# Substitutions in a nanobody modelled against a glycoside hydrolase

The starting design was a nanobody (VHH) positioned against a largely helical patch of a glycoside hydrolase family protein from Gammaproteobacteria.

Target sequence: MARLNEVQAGGANVLRFLDLIAFSEGTSPVAGSDDGYNVLYGRGLFTGYQDHPRRKLTFPINGKPVTSTAAGRYQLLERYWDAYRVSLRLQGGFTPENQDRVALQQVRECRALDDIKAGRIQQAIAKCSNIWASFPGNAYGQNPHQLEKLLAQWRKLGGVLA

Starting nanobody: QVQLQESGGGLEQAGDSLRLSCAASGLTFVLYSFGWFRQAPGKEREFVAYIDDEDGSTYYTNSVKGRFTISRDNAKNTVYLQMNSLKPEDTAVYYCARLIGSGYSSSTERYDYWGQGTQVTVSS

Co-folded model of the target and the binder:
């Protein structure tokens, strides 16, 4: 569950959407993790929140090697952490709360925040698909089974659809 | 919230130079790629120039190559278009826009935040 409160996030639906991102990225389900906040690319764990772990890891995706620095509950790249820490004037490290703050700003920059508050979750998922690859986008041949799975999870989280 | 604001347009004579600015706010500027587009009266909005967020690579439509230069200043959250050797056919409203996602594109549907535009008029 996201660590910001409703006031900090701007509503209950916004918190539920952060939880949906974590579900979709496969981080919050990782056994023994701190609710996904200490998950590396490839689902290993890291220790301590003093900084982004900054580990380049390579795993096969559809038989091809893919290298990433993604880390934390929302799988944030090292370069994005460095940029958002400055632009949001974040205090402290790569804490669960700061991971939430960055993800929230990414949602805002995707133009999805109003959709989320209004319960237009399909639209929000599509807008955010350029940030989180596990989200189906607007392009032809998007995975309708994945969208159905995400909408089912949204309802399970107590999210309201418009 | 996210805003792009163009400035620097005006009336110029052929052969003159002009620099356009596009100030961005409400977004983490360094992480995004931007394009300049223009629209002459009665015509569709057309691609002019592009600058990439990662390596600073630039692309130009053929009619402006060698005359126009796109650049960015990450400290000022600003994109520039330096326009040299202006021609009457450069007369248009100039728009800056933010690319959706990554990877160069000259297609307007790949951009989701647009400025309000700045008028450039070039007399012969």
């Amino acid at each position: 569950m996201a660590r910001l409160n409703e006031v900090q996030a701007g509503g209950a639906n916004v918190l539920r959407f952060l939880d949906l991102i974590a579900f979709s990225e496969g981080t919050s389900p990782v056994a023994g993790s701190d609710d996904g906040y200490n998950v590396l690319y490839g689902r290993g764990l890291f220790t301590g929140y003093q900084d982004h772990p900054r580990r380049k890891l390579t795993f096969p995706i559809n038989g091809k090697p893919v290298t990433s620095t993604a880390a934390g509950r929302y799988q944030l790249l090292e370069r994005y952490w460095d940029a958002y820490r400055v632009s949001l004037r974040l205090q402290g490290g790569f804490t669960p709360e700061n991971q939430d703050r960055v993800a929230l700003q990414q949602v805002r920059e995707c133009r999805a925040l109003d959709d989320i508050k209004a319960g237009r979750i399909q639209q929000a998922i599509a807008k955010c698909s350029n940030i989180w690859a596990s989200f189906p986008g607007n392009a032809y041949g998007q995975n309708p089974h994945q969208l159905e799975k995400l909408l089912a999870q949204w309802r399970k989280l107590g999210g309201v659809l418009a | 919230q996210v805003q792009l604001q163009e400035s620097g347009g005006g009336l110029e004579q052929a052969g003159d130079s002009l620099r356009l600015s596009c100030a961005a706010s409400g977004l983490t500027f360094v992480l995004y790629s931007f394009g300049w587009f223009r629209q002459a009266p009665g015509k569709e909005r057309e691609f002019v120039a592009y600058i990439d967020d990662e390596d600073g690579s630039t692309y130009y439509t053929n009619s402006v190559k060698g005359r126009f230069t796109i650049s960015r200043d990450n400290a000022k959250n600003t994109v520039y278009l330096q326009m040299n050797s202006l021609k009457p056919e450069d007369t248009a409203v100039y728009y800056c826009a933010r690319l959706i996602g990554s990877g160069y594109s000259s297609s307007t549907e790949r951009y989701d935040y647009w400025g309000q535009g700045t008028q450039v008029t070039v007399s012969s």

Residues are numbered sequentially along each chain, without an antibody scheme. All structures and binding outcomes were computed, and nothing was measured.

In CDR1, T28 and L31 lay against the target helix spanning R79 to S87, with T28 hydrogen-bonded to S87. Target E109 touched binder L27 and formed hydrogen bonds with T28, Y32 and, through its backbone, R98 of CDR3. D53 and E54 of CDR2 made salt bridges with target R79, while D112 and Y113 of CDR3 met target R111 in a loop.

Each trial was compared with the parent, the best design up to that point.

## 1. R110E and D112F

Owing to R110E and D112F, the predicted complex weakened greatly, and the binder could not be placed reliably. Binder R110 had made no stable contact, whereas D112 had touched target R111 and shared a backbone hydrogen bond with it. Losing an acid beside that arginine may have mattered, but the substitutions were not separated.

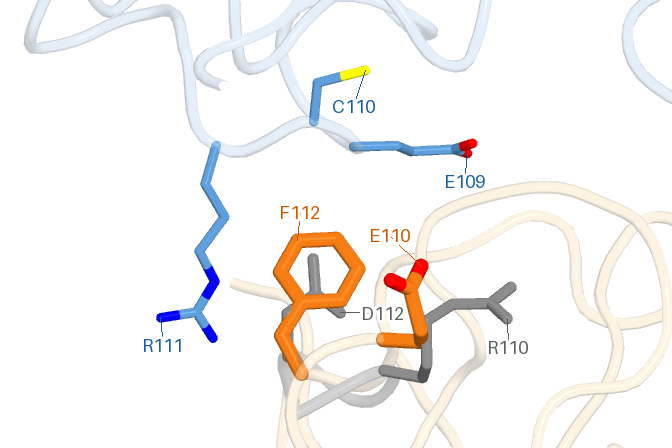
R110E and D112F near target E109, C110 and R111, with old side chains gray, new ones orange and target residues blue. Each close-up shows one of several predicted models, with close polar atoms joined by dashes; the text counts only contacts that most of the models share.

## 2. S102P and R110G

Predicted binding under S102P and R110G improved, and this variant became the parent. Neither CDR3 position held a steady target contact before or after. Elsewhere, framework V2 gained packing against target E109 and R111, and E54 against R79, while T28 lost packing against S87. Proline restricts a backbone and glycine frees it, so altered loop shape is a possible cause, attributable to neither alone.

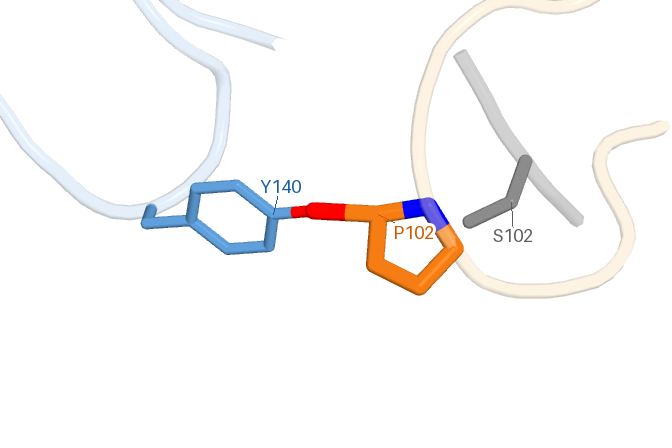
S102P with target Y140.

## 3. Y32R and R98L

Here Y32R and R98L sharply lowered predicted binding, leaving the pose uncertain. Both original side chains had hydrogen-bonded to target E109. Leucine cannot do so, and arginine, although complementary in charge, may have been unable to reproduce the tyrosine's packing.

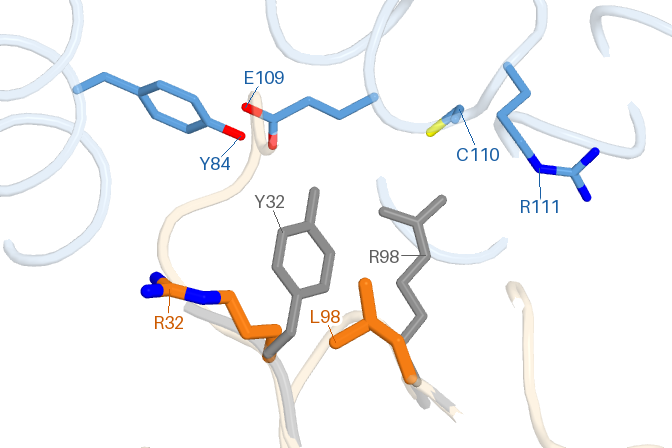
Y32R and R98L overlaid on the parent's pose, with target Y84, E109, C110 and R111.

## 4. T28V and I100K

Introducing T28V and I100K gave a large decline in predicted binding, with no dependable placement. T28 had hydrogen-bonded to target S87 and E109, and valine keeps its shape without its hydroxyl. Binder I100 had rested against target N130 and I131. This trial could not apportion the loss.

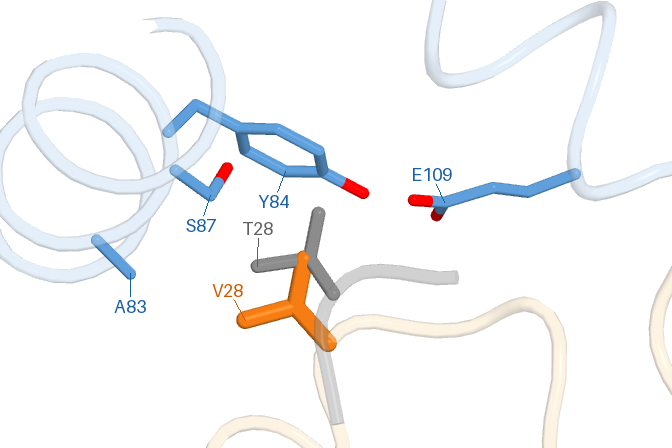
T28V with target A83, Y84, S87 and E109.

## 5. Y32W

Y32W was predicted to be strongly unfavorable, and no clear binding mode emerged. The tyrosine had both packed against target E109 and hydrogen-bonded to it. Tryptophan is larger and positions its donor differently, suggesting that an aromatic ring alone was insufficient.

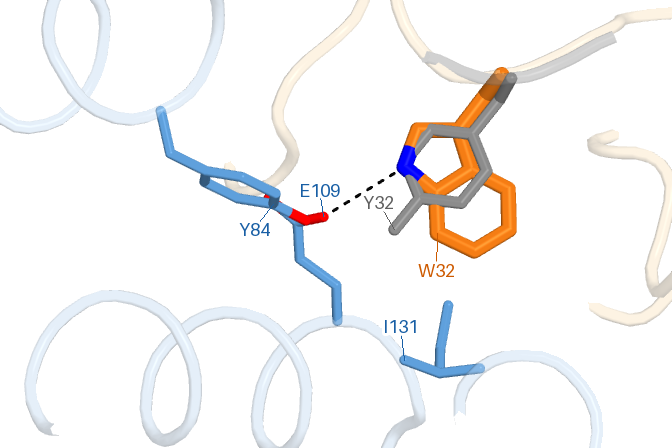
Y32W with target Y84, E109 and I131.

## 6. R98E

Owing to R98E, the modelled complex weakened substantially. Binder R98 had hydrogen-bonded to the backbone of target E109 while lying near the like charge of target R111. Glutamate formed a salt bridge with R111, but the backbone bond disappeared, as did the parent's salt bridge from D112 to R111. Local charge matching apparently did not compensate.

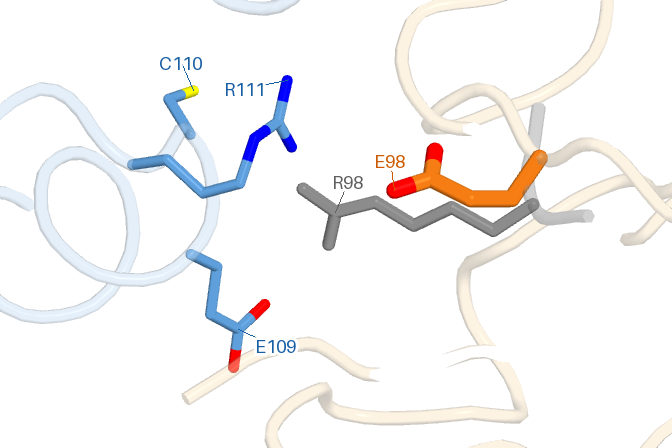
R98E with target E109, C110 and R111.

## 7. R98N

Predicted binding under R98N was severely impaired, and the pose was unresolved. Asparagine removes the like charge near target R111 and can donate hydrogen bonds, but was probably too short to reach the E109 backbone.

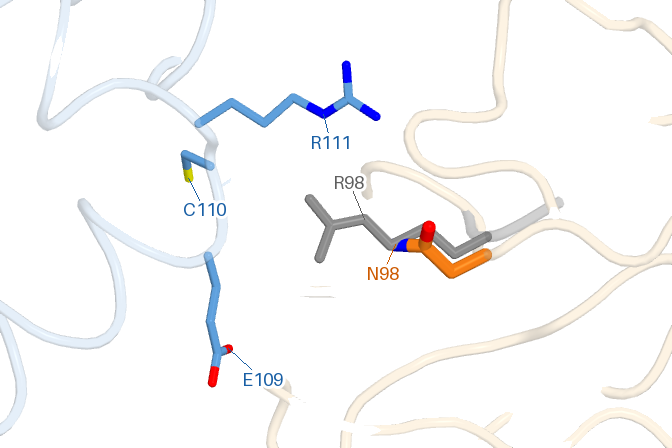
R98N with target E109, C110 and R111.

## 8. T28V and E54I

Here T28V and E54I lowered predicted binding steeply, leaving no trustworthy pose. The pair removed the hydroxyl of binder T28 and the acid that bridged to target R79. A second loss involving T28V cast suspicion on it, without isolating it.

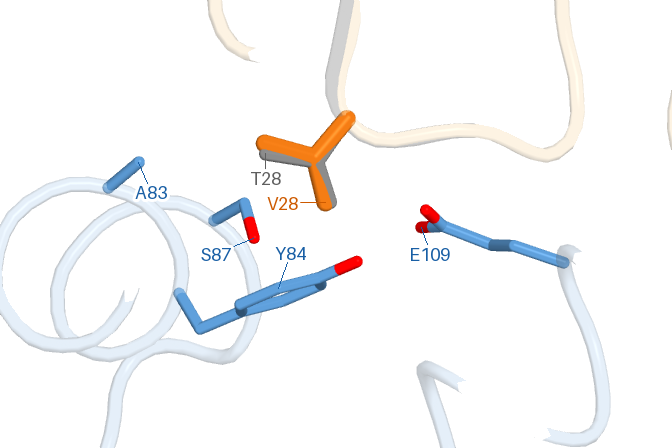
T28V overlaid on the parent's pose, with target A83, Y84, S87 and E109.

## 9. D112Y

Introducing D112Y gave a decline in predicted binding. The tyrosine gave up the salt bridge to target R111 but kept the backbone hydrogen bond, packed against target C110, R111 and K127, and bonded to the K127 backbone. The pose shifted: binder Y113 gained a hydrogen bond to the E109 backbone, while V2 lost its packing and T28 its backbone bond to E109. The new contacts seemingly did not repay that displacement.

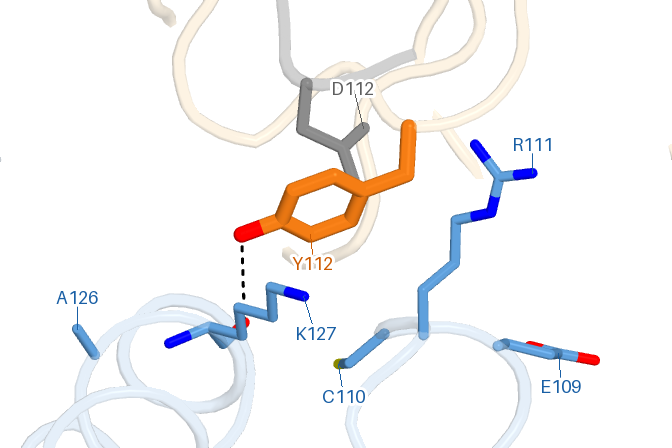
D112Y with target E109, C110, R111, A126 and K127.

## 10. L31Y

L31Y was highly unfavorable in the prediction, and the binder's position became doubtful. The leucine had nestled against target Y80, A83 and Y84, a hydrophobic surface that may lack room for a longer, rigid ring.

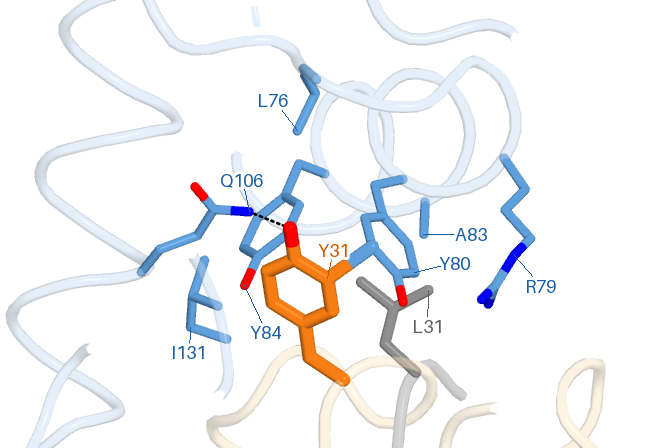
L31Y with target R79, Y80, A83 and Y84 among the surrounding residues.

## 11. T28H and E54Y

Owing to T28H and E54Y, the computed complex weakened drastically and could not be modelled with confidence. Histidine may have crowded the threonine's site between target A83, Y84, S87 and E109, and tyrosine lacks the charge that paired with R79. Either could have been responsible.

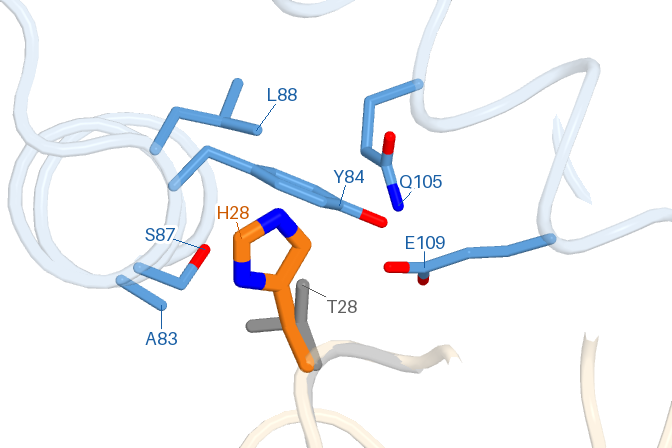
T28H overlaid on the parent's pose, with target A83, Y84, S87 and E109 among its neighbors.

## 12. I100N

Predicted binding under I100N was roughly preserved, and the parent was retained. Packing against target N130 and I131 gave way to a backbone hydrogen bond with N130, and binder D112 lost its salt bridge to R111. Position 100 therefore seemed not to require a hydrophobic side chain.

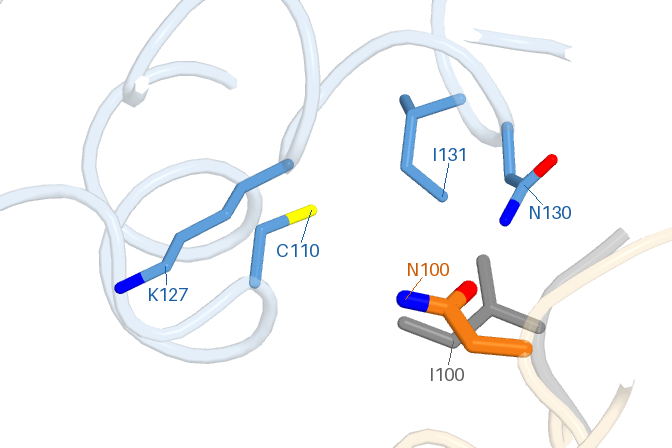
I100N with target C110, K127, N130 and I131.

## 13. D53G

Here D53G greatly lowered predicted binding, and no reliable pose remained. Glycine removed the aspartate's salt bridge to target R79 and may also have loosened CDR2. The neighboring E54 was apparently not enough to compensate.

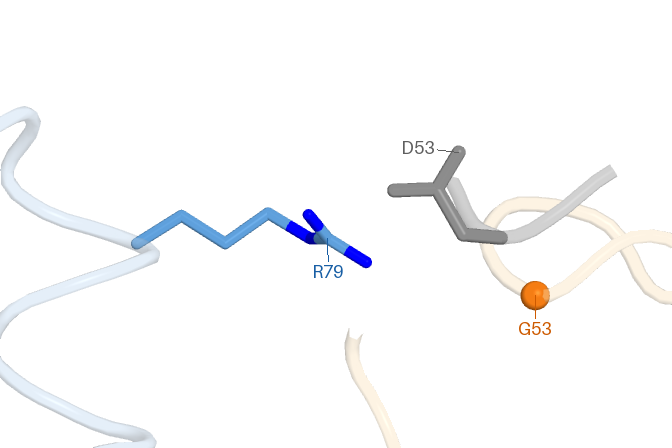
D53G with target R79.

## 14. Y113M

Introducing Y113M gave an improvement in predicted binding and a new parent. Methionine packed against target R111, as tyrosine had. Binder V2 moved from target E109 and R111 to R108, G26 gained a backbone hydrogen bond with Q105, and T28 regained packing against S87, while I100 lost contact with I131. The slimmer, flexible side chain may have let CDR1 settle more closely.

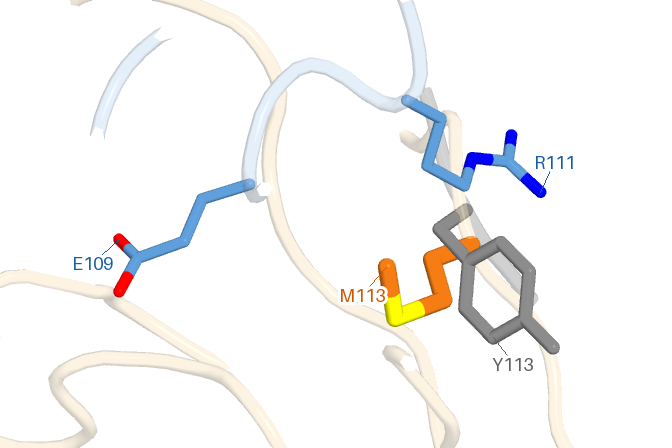
Y113M with target E109 and R111.

## 15. L31W

L31W was predicted to be very unfavorable, with the binding mode left undefined. Leucine had contacted target R79, Y80, A83 and Y84. As with tyrosine, a bulky aromatic probably did not fit this surface.

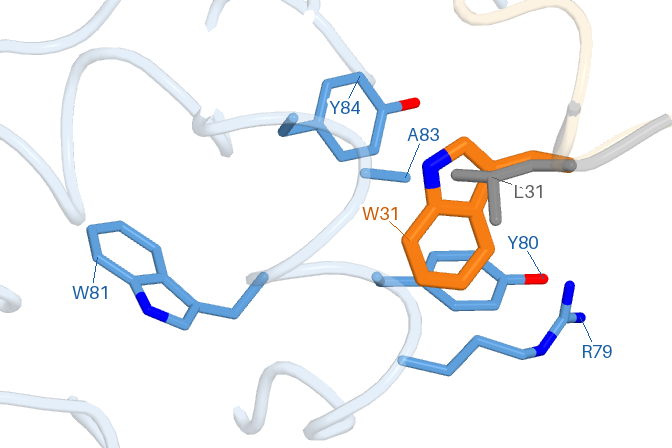
L31W overlaid on the parent's pose, with target R79, Y80, W81, A83 and Y84.

## 16. L27H and R98Y

Owing to L27H and R98Y, the predicted complex weakened greatly and lacked a credible pose. Binder L27 had packed against target E109, and R98 had bonded to its backbone. Since single replacements of R98 had already been costly, this result said little about L27H.

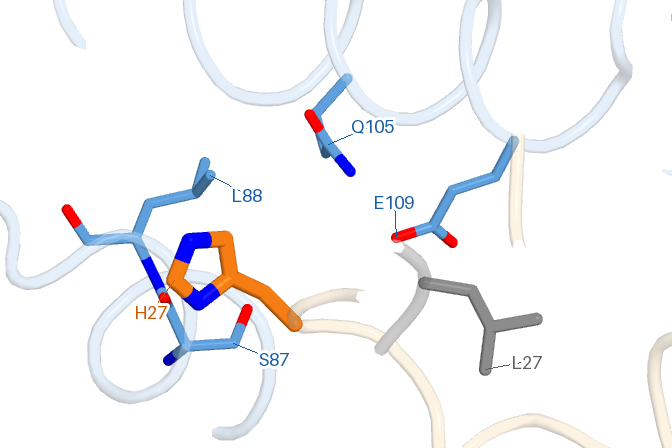
L27H overlaid on the parent's pose, with target S87, L88, Q105 and E109.

## 17. I100K

Predicted binding under I100K improved, and the substitution was carried forward. Isoleucine had packed against target N130, which lysine only grazed, and binder D112 lost its backbone hydrogen bond to R111. These contacts do not explain the gain. The result pointed toward T28V as the liability in trial 4, although the parents differed.

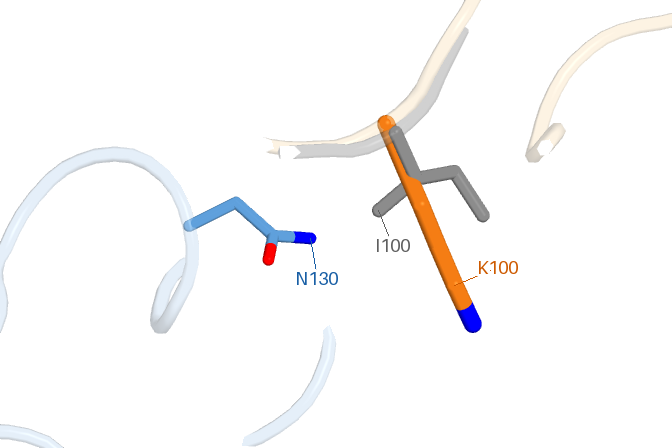
I100K with target N130.

## 18. M113Y

Here M113Y lowered predicted binding, so methionine was retained. The restored tyrosine still packed against target R111, but binder V2 lost contact with R108 and G26 lost its bond to Q105. Both had appeared with Y113M, supporting an indirect effect on how the binder sat.

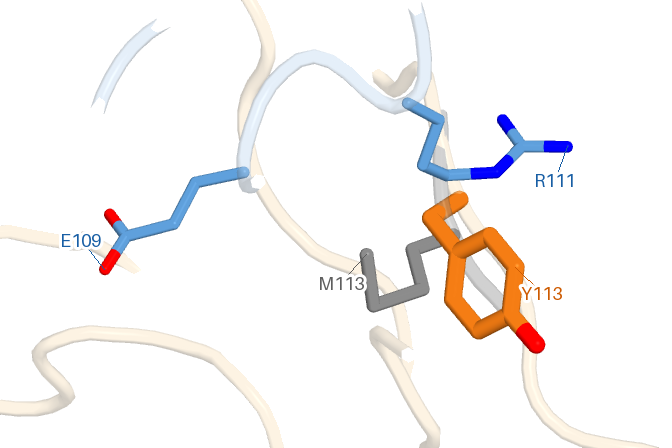
M113Y with target E109 and R111.

## The final design

The best design came from trial 17 and carried I100K, S102P, R110G and Y113M, all in CDR3. Its predicted binding was far better than that of the starting design, and its interface was modelled with confidence.

Final nanobody: QVQLQESGGGLEQAGDSLRLSCAASGLTFVLYSFGWFRQAPGKEREFVAYIDDEDGSTYYTNSVKGRFTISRDNAKNTVYLQMNSLKPEDTAVYYCARLKGPGYSSSTEGYDMWGQGTQVTVSS

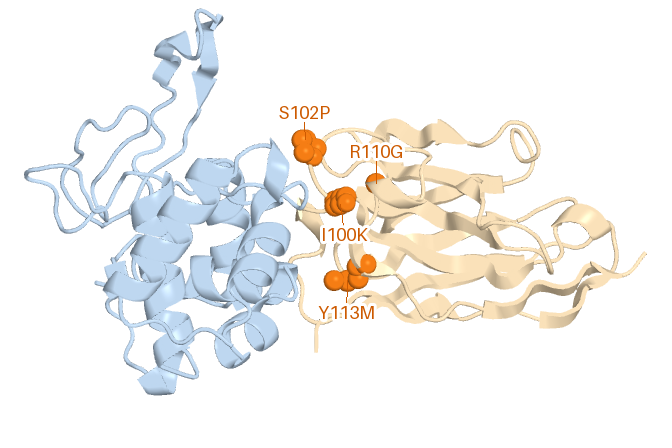
The final complex, with the target pale blue, the binder pale orange and side chains that differ from the start as orange spheres.

## What the predictions favor

The predictions favored a binder organized around target E109, with tyrosine at binder position 32 to pack and hydrogen-bond, and arginine at 98 to reach the target backbone. Against the R79 to S87 helix, they favored a medium aliphatic leucine at 31 and an aspartate at 53 facing R79. The small hydroxyl side chain of T28, the acid of E54 and the packing of L27 also appeared worth keeping, although these positions were changed only in pairs.

Gains came from CDR3 positions outside this core: flexible methionine at 113 against target R111, lysine at 100, and proline at 102 together with glycine at 110. The predictions argued against large aromatics at 31 and 112, tryptophan at 32, glycine at 53, and trading the backbone hydrogen bond of R98 for a charge match with target R111.